The target was a transporter from Flavobacterium, or possibly a single domain of it.

Target sequence: MLGSPALDKSEFRSFEQKTILGVSLVTSIPTGRYYGDKQVNIGTNRWAFKPEIGVSKRFAHVYAEAYGGVWFYTDNNDYLGKKLEQKPTYSLQAHASYYFKNQMWVGFNTTWFFGGRTITDGVSDDSQIDNWRVGGTFSTPIAKGQSIRFQYHIGAYTNNGLNYYALSAVYQYSFF

Starting binder: MVVVVVVEKEEEDDGGKRLPTITIMIIDGDIIIEILPIFSDDDDLRRFAQRHLTYRLQELLEQHNGNYFVFQFRFSL

Co-folded model of the target and the binder:
């Protein structure tokens, strides 16, 4: 006869699972400063759209999440006097986070971007993206309605462009 | 270094239904708008919203190449 191990109430509740399914649309509006006679600009001089789907599932103190999406771009018709097109960029993300009792949390992050080759006046550029990045996130409350978050991430693989590390800090103030 | 301002509005409802979240971000002078309709009634939505915005900012800042310091203001009505 197979016996089942008994779980105490707190262990049993820790196995509860909650799932969030979401979709999003990100729109980038080209209002940034742009000079058509420069190769590098702050603004992009084009619209971009990213439909995305994501799923998040809780396992006790942990959330596991995955996202998939595609960036679509309009043309930049004033790139060094030329037409700059960009093919879609595909994205996959996976994240895991752990929550402490005081709402502090840490996360592990991995993202992969592929595609996005540019075309200048009908000539394909050597600009295809294949960029796999990994990183970590730390968030802590610092006062009522206030928190600070830090992220650090590096390229695990970068086909084109600079392989760089990035450090981000976010201050959040919440109004309720 | 670029200062990014994020304004996010989240509506709560009386019946446990959730309305779309609209996030407006300004990165290098471009205006970026995200609409996130949530199709779950999970009461963990505040934790989700904070994480999602965090991951979105990471993605956008990587796409603009560089290190950023971000001020984020979030409110709920």
């Amino acid at each position: 006869m197979l016996g089942s191990p008994a779980l105490d109430k707190s262990e049993f509740r820790s196995f509860e699972q909650k799932t969030i399914l979401g979709v999003s649309l990100v729109t980038s509006i080209p209002t940034g400063r742009y000079y058509g006679d420069k190769q590098v600009n702050i603004g992009t001089n084009r619209w971009a759209f990213k439909p995305e789907i994501g799923v998040s599932k809780r396992f006790a103190h942990v959330y596991a999440e995955a996202y998939g999406g595609v960036w679509f771009y309009t043309d930049n018709n004033d790139y060094l006097g030329k037409k700059l097109e960009q093919k879609p960029t595909y994205s996959l993300q996976a994240h895991a986070s752990y929550y402490f009792k005081n709402q502090m949390w840490v996360g592990f992050n991995t993202t992969w971007f592929f595609g996005g080759r540019t075309i200048t006046d009908g000539v394909s550029d050597d600009s295809q993206i294949d960029n796999w990045r990994v990183g970590g996130t730390f968030s802590t409350p610092i006062a009522k309605g206030q928190s600070i978050r830090f992220q650090y991430h590096i390229g695990a693989y970068t086909n084109n462009g600079l392989n760089y590390y990035a450090l981000s800090a976010v201050y959040q103030y919440s109004f309720f | 270094m670029v200062v990014v301002v994020v304004v996010e509005k989240e509506e709560e409802d009386d019946g446990g239904k959730r309305l779309p979240t609209i996030t407006i971000m300004i990165i290098d002078g471009d205006i970026i708008i995200e609409i996130l309709p949530i199709f779950s009634d999970d009461d963990d939505l505040r934790r989700f919203a904070q994480r999602h915005l965090t991951y979105r900012l990471q993605e956008l800042l990587e796409q603009h190449n560089g290190n950023y310091f971000v001020f984020q203001f979030r409110f709920s009505l």

Every structure and every effect on binding described here is a model's prediction, presumably a reasonable guess but never a measurement.

The first variant was T54S, on the binder's helix, where threonine hydrogen-bonded to the target's R149 and packed against R149 and Q151. The mutation was predicted to be harmless, and the starting design remained the template. Serine kept the bond to R149, and its backbone bonded to Q151, so threonine's methyl group seemed dispensable.

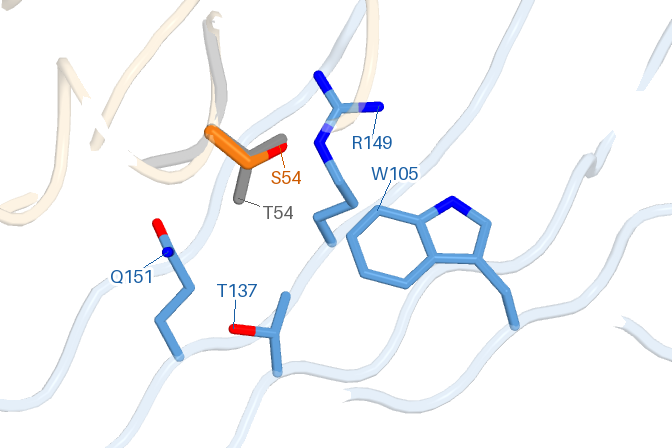
T54S beside the target's R149 and Q151, with the old side chain gray, the new one orange and target residues blue. Only one of the repeated predictions is pictured each time, with dashes for its possible hydrogen bonds; the discussion ignores those that don't recur across predictions.

R51Y replaced a helix arginine that formed a salt bridge with the target's E65, hydrogen-bonded to S56 and Y99, and lay against Y63 and W105. The modelled interaction got weaker, and the binder could no longer be placed reliably. Tyrosine is rigid and uncharged, so it probably could not both fit among the aromatic rings and satisfy E65.

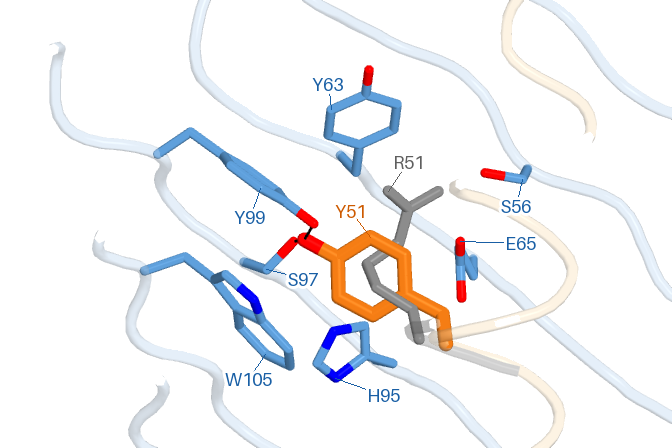
R51Y among the target's Y63, E65, Y99 and W105.

In F39S+Q58Y, the binder's phenylalanine had rested on the target's V23, while its glutamine had bonded to Q151 and leaned on H153. Predicted binding stayed about level. S39 made no lasting contact, and Y58 spread across the target's T111, Q151 and H153. Either both positions were tolerant, or a loss offset a gain.

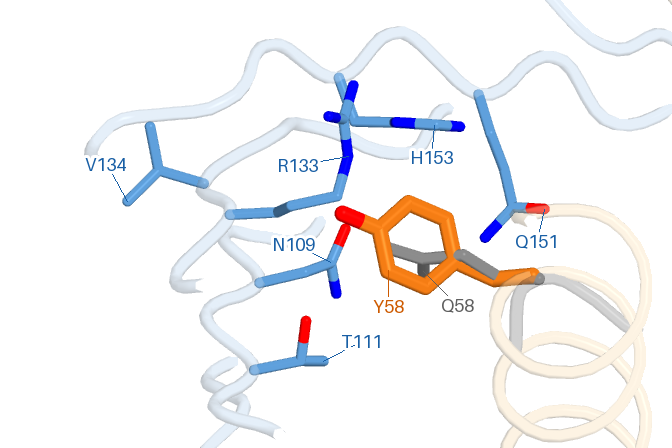
Q58Y near the target's T111, Q151 and H153.

D44E+E59F altered two acidic residues. The binder's loop residue D44 had paired with the target's R58 and bonded to Y63; E59, on the helix, had paired with K50, bonded to W71 and touched F113. The combination was predicted to be harmful, and no trustworthy pose emerged. Removing the charge opposite K50 was a plausible cause, though the longer acid at 44 could have contributed.

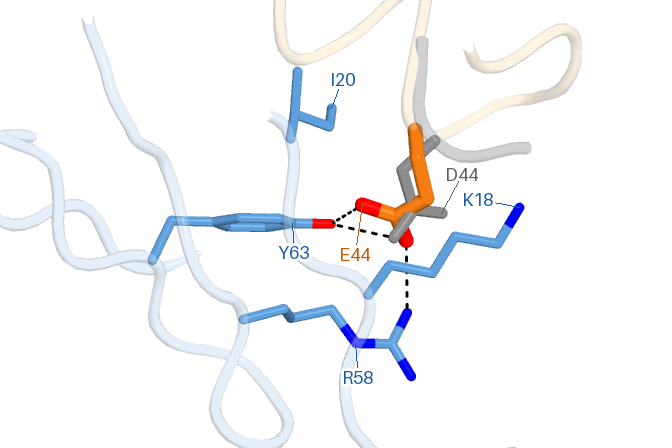
D44E beside the target's R58 and Y63.

Q72T fell on the binder's last strand, where glutamine hydrogen-bonded to the target's R149, packed on V170 and Q172, and paired its backbone with Y171 and Y173. The modelled interaction hardly changed. Threonine gave up R149 and V170 but preserved the strand pairing, suggesting that the backbone mattered most here.

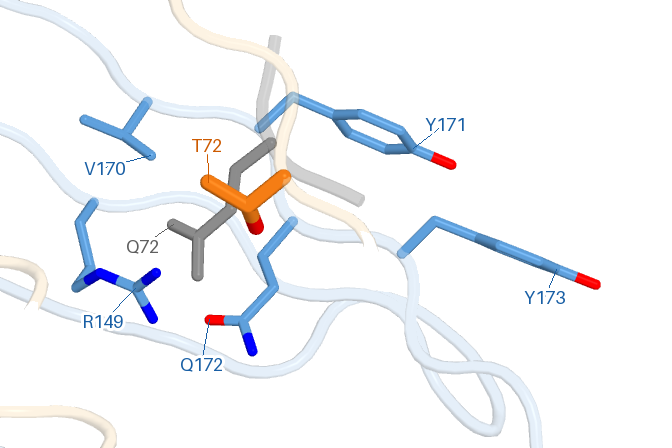
Q72T alongside the target's R149 and V170 to Y173.

Next came Q50E+E62D, both on the helix. Q50 had bonded to the target's W105 and Q172 and lain against R149, while E62 had formed a salt bridge with R133 and a hydrogen bond with H153. The modelled interaction got stronger, and this variant became the template. E50 kept the bond to W105 and added a salt bridge with R149, and the shorter D62 still paired with R133. Nearby, the binder's T54 and Y55 gained packing on the target's W105 and N109, respectively. The new charge pair was an appealing explanation, but neither mutation was tried alone.

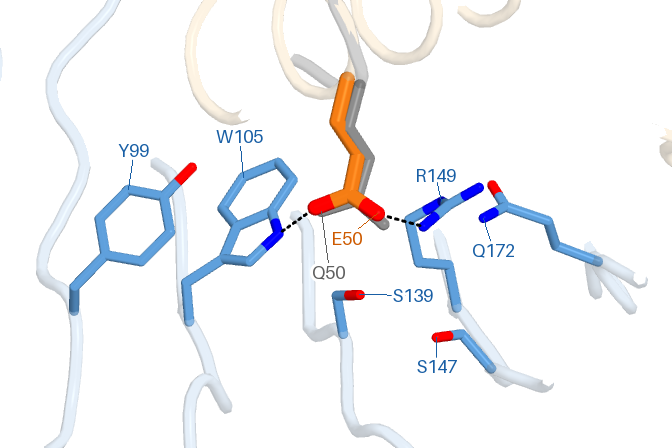
Q50E near the target's W105, R149 and Q172.

D28I+D62V made two aspartates hydrophobic. The binder's D28 sat in a loop against the target's I42, and D62 held the salt bridge with R133 and a backbone bond to Y164. Together, the mutations were predicted to be harmful. I28 only grazed I42, and V62 packed on F113 without D62's polar contacts. Abandoning R133 may have been the cost, although I28 could share the blame.

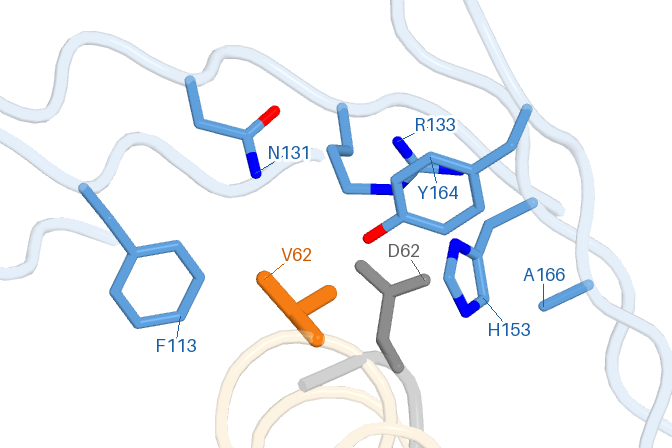
D62V near the target's F113, R133 and Y164.

H52M+Q58T changed the helix again. In the template, H52 bonded to and packed on the target's Y67, and Q58 bonded to N109 while touching Q151 and H153. The modelled interaction weakened. Methionine retained the packing on Y67 but not the hydrogen bond, and threonine bonded to Q151 but no longer reached N109. Either loss might have mattered, as might threonine's poorer fit to a helix.

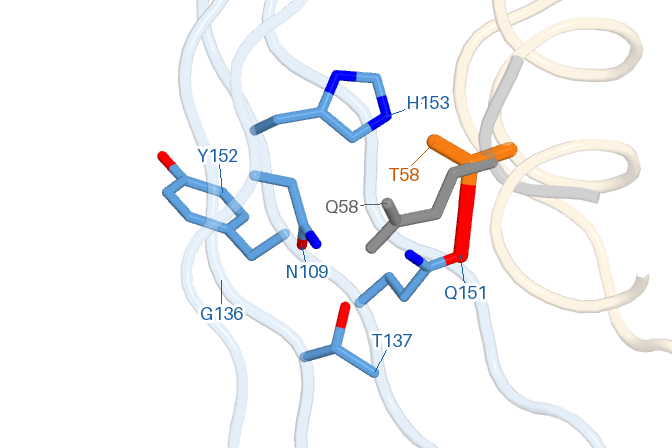
Q58T among the target's N109, Q151 and H153.

E50D+N65G shortened the binder's glutamate that engaged the target's W105 and R149, and removed a loop side chain resting on Y164. The prediction was essentially unchanged. Yet D50 merely brushed Q172, and G65 had no stable contact. The contacts did not explain this tolerance, which cast doubt on the R149 salt bridge as the sole source of the earlier gain.

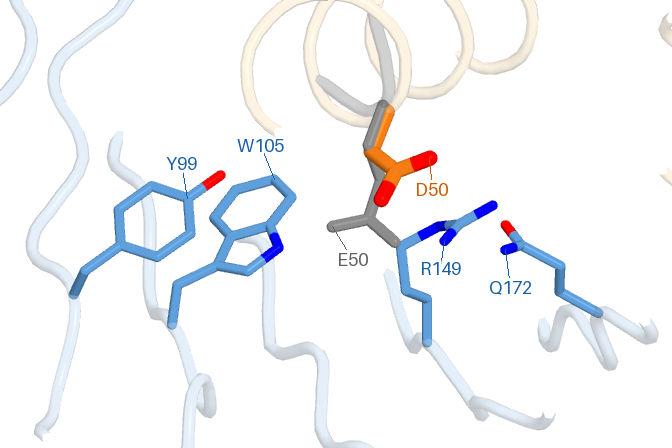
E50D near the target's W105, R149 and Q172.

E59I replaced the binder's glutamate that paired with the target's K50, bonded to W71 and Q93, and touched F113. The modelled interaction got far weaker, with no dependable pose. Isoleucine might suit the aromatic neighbors, but it could neither balance the lysine's charge nor accept hydrogen bonds.

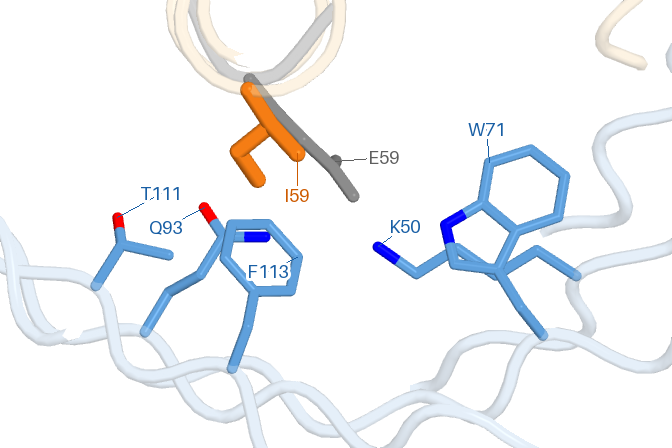
E59I among the target's K50, W71, Q93 and F113.

E59V put a smaller hydrophobic residue at that same site between the target's K50, W71 and Q93. It was predicted to be very harmful, and again the binder's placement was uncertain. Phenylalanine, isoleucine and valine differ in size but all lack the carboxylate, which pointed to lost polar contacts as the common problem.

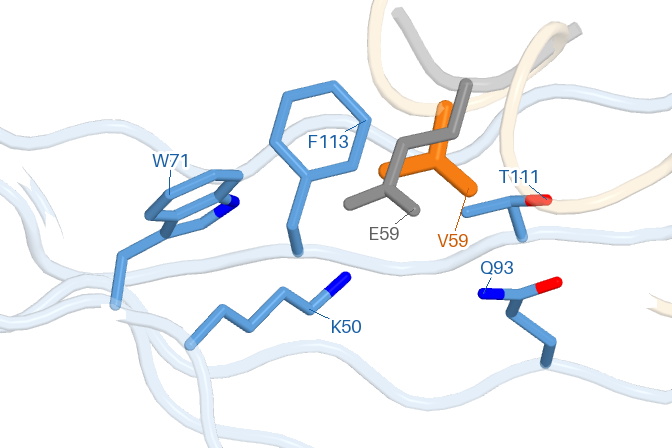
E59V with the target's K50, W71, Q93 and F113.

P37I lay in the binder strand running beside the target's L21 to I29, where proline made only glancing contact with V23. The modelled interaction got much stronger, and the mutation was carried into the template. I37 formed a backbone hydrogen bond with V23, and the binder's F39 now packed on L21. Proline has no backbone NH and fits strands poorly, so a strand-friendly residue probably let the pairing continue through this position.

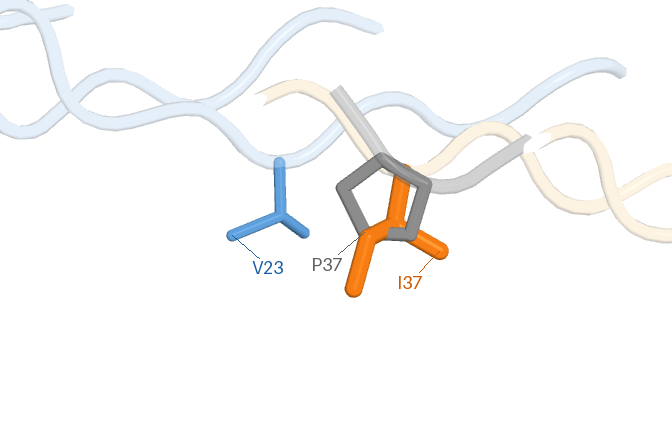
P37I opposite the target's V23.

T54S was then tried on this template, where the binder's threonine packed on the target's W105, R149 and Q151. Once more it was predicted to be harmless. Serine lost that packing but bonded to Q151 through both backbone and side chain, which may have compensated.

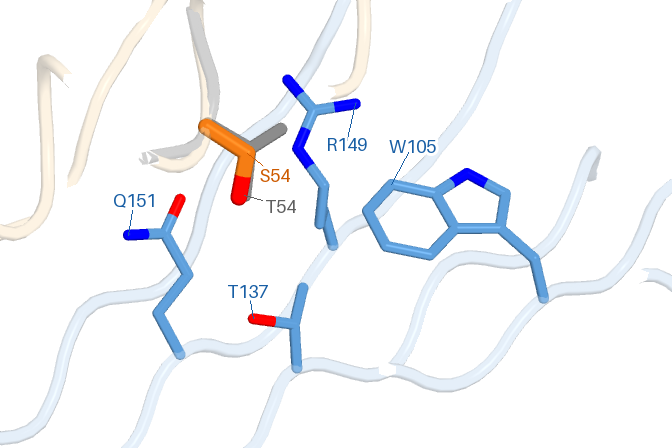
T54S with the target's W105, R149 and Q151.

I38V+S76H touched both of the binder's pairing strands. I38 only skimmed the target's I20, L21 and G22, while S76 paired its backbone with F175 and packed on F176. The modelled interaction held about steady. Both replacements reproduced those contacts, which apparently depended little on the side chains.

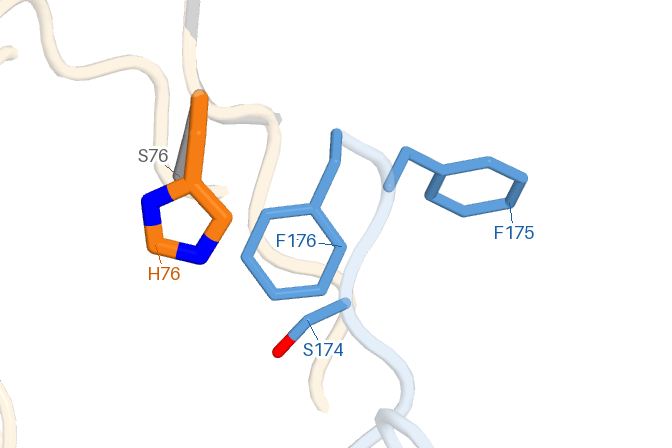
S76H beside the target's F175 and F176.

F39M replaced the binder's phenylalanine that packed on the target's L21 and shared a backbone bond with it. The mutation was predicted to be neutral. Methionine kept both contacts, so the aromatic ring seemed unnecessary.

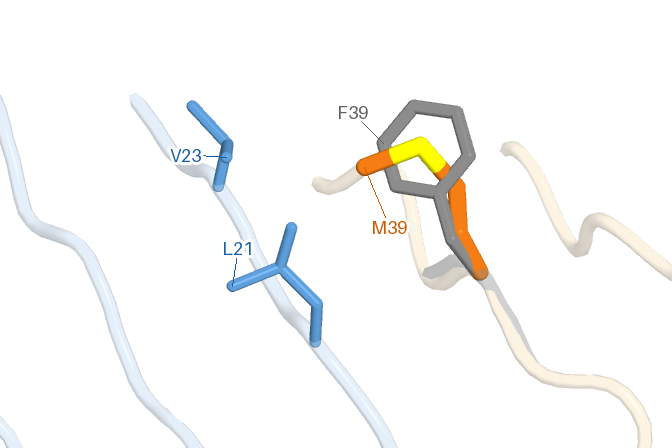
F39M near the target's L21 and V23.

The best design overall carried P37I+Q50E+E62D. Its modelled interaction was much stronger than the starting binder's, and its interface was predicted with confidence.

Final binder: MVVVVVVEKEEEDDGGKRLPTITIMIIDGDIIIEILIIFSDDDDLRRFAERHLTYRLQELLDQHNGNYFVFQFRFSL

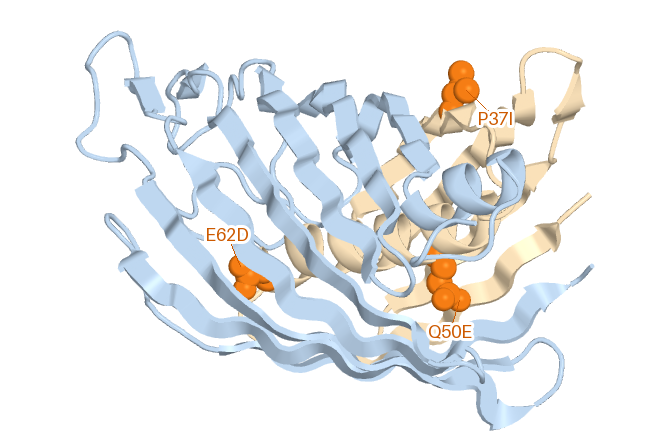
The final complex, with the target pale blue, the binder pale orange and the mutated side chains as orange spheres.

The predictions favored a binder that paired a strand with each edge of the target's sheet, along L21 to I29 and L167 to F175, and laid a helix across the face between them. On those strands, an uninterrupted backbone seemed to count most: isoleucine was much preferred to proline at binder position 37, while positions 38, 39, 72 and 76 accepted the substitutions tried.

On the helix, the predictions favored matching the target's charges, most clearly with E59 opposite the target's K50 and R51 opposite its E65. With less certainty, since these changed only in pairs, they favored acids at binder positions 50 and 62, facing the target's R149 and R133, and keeping H52 and Q58 against its Y67 and N109. Either small hydroxyl side chain served at 54. The changes to avoid were proline within a pairing strand, tyrosine at 51 and hydrophobic residues at 59, however inviting the target's nearby aromatic rings looked.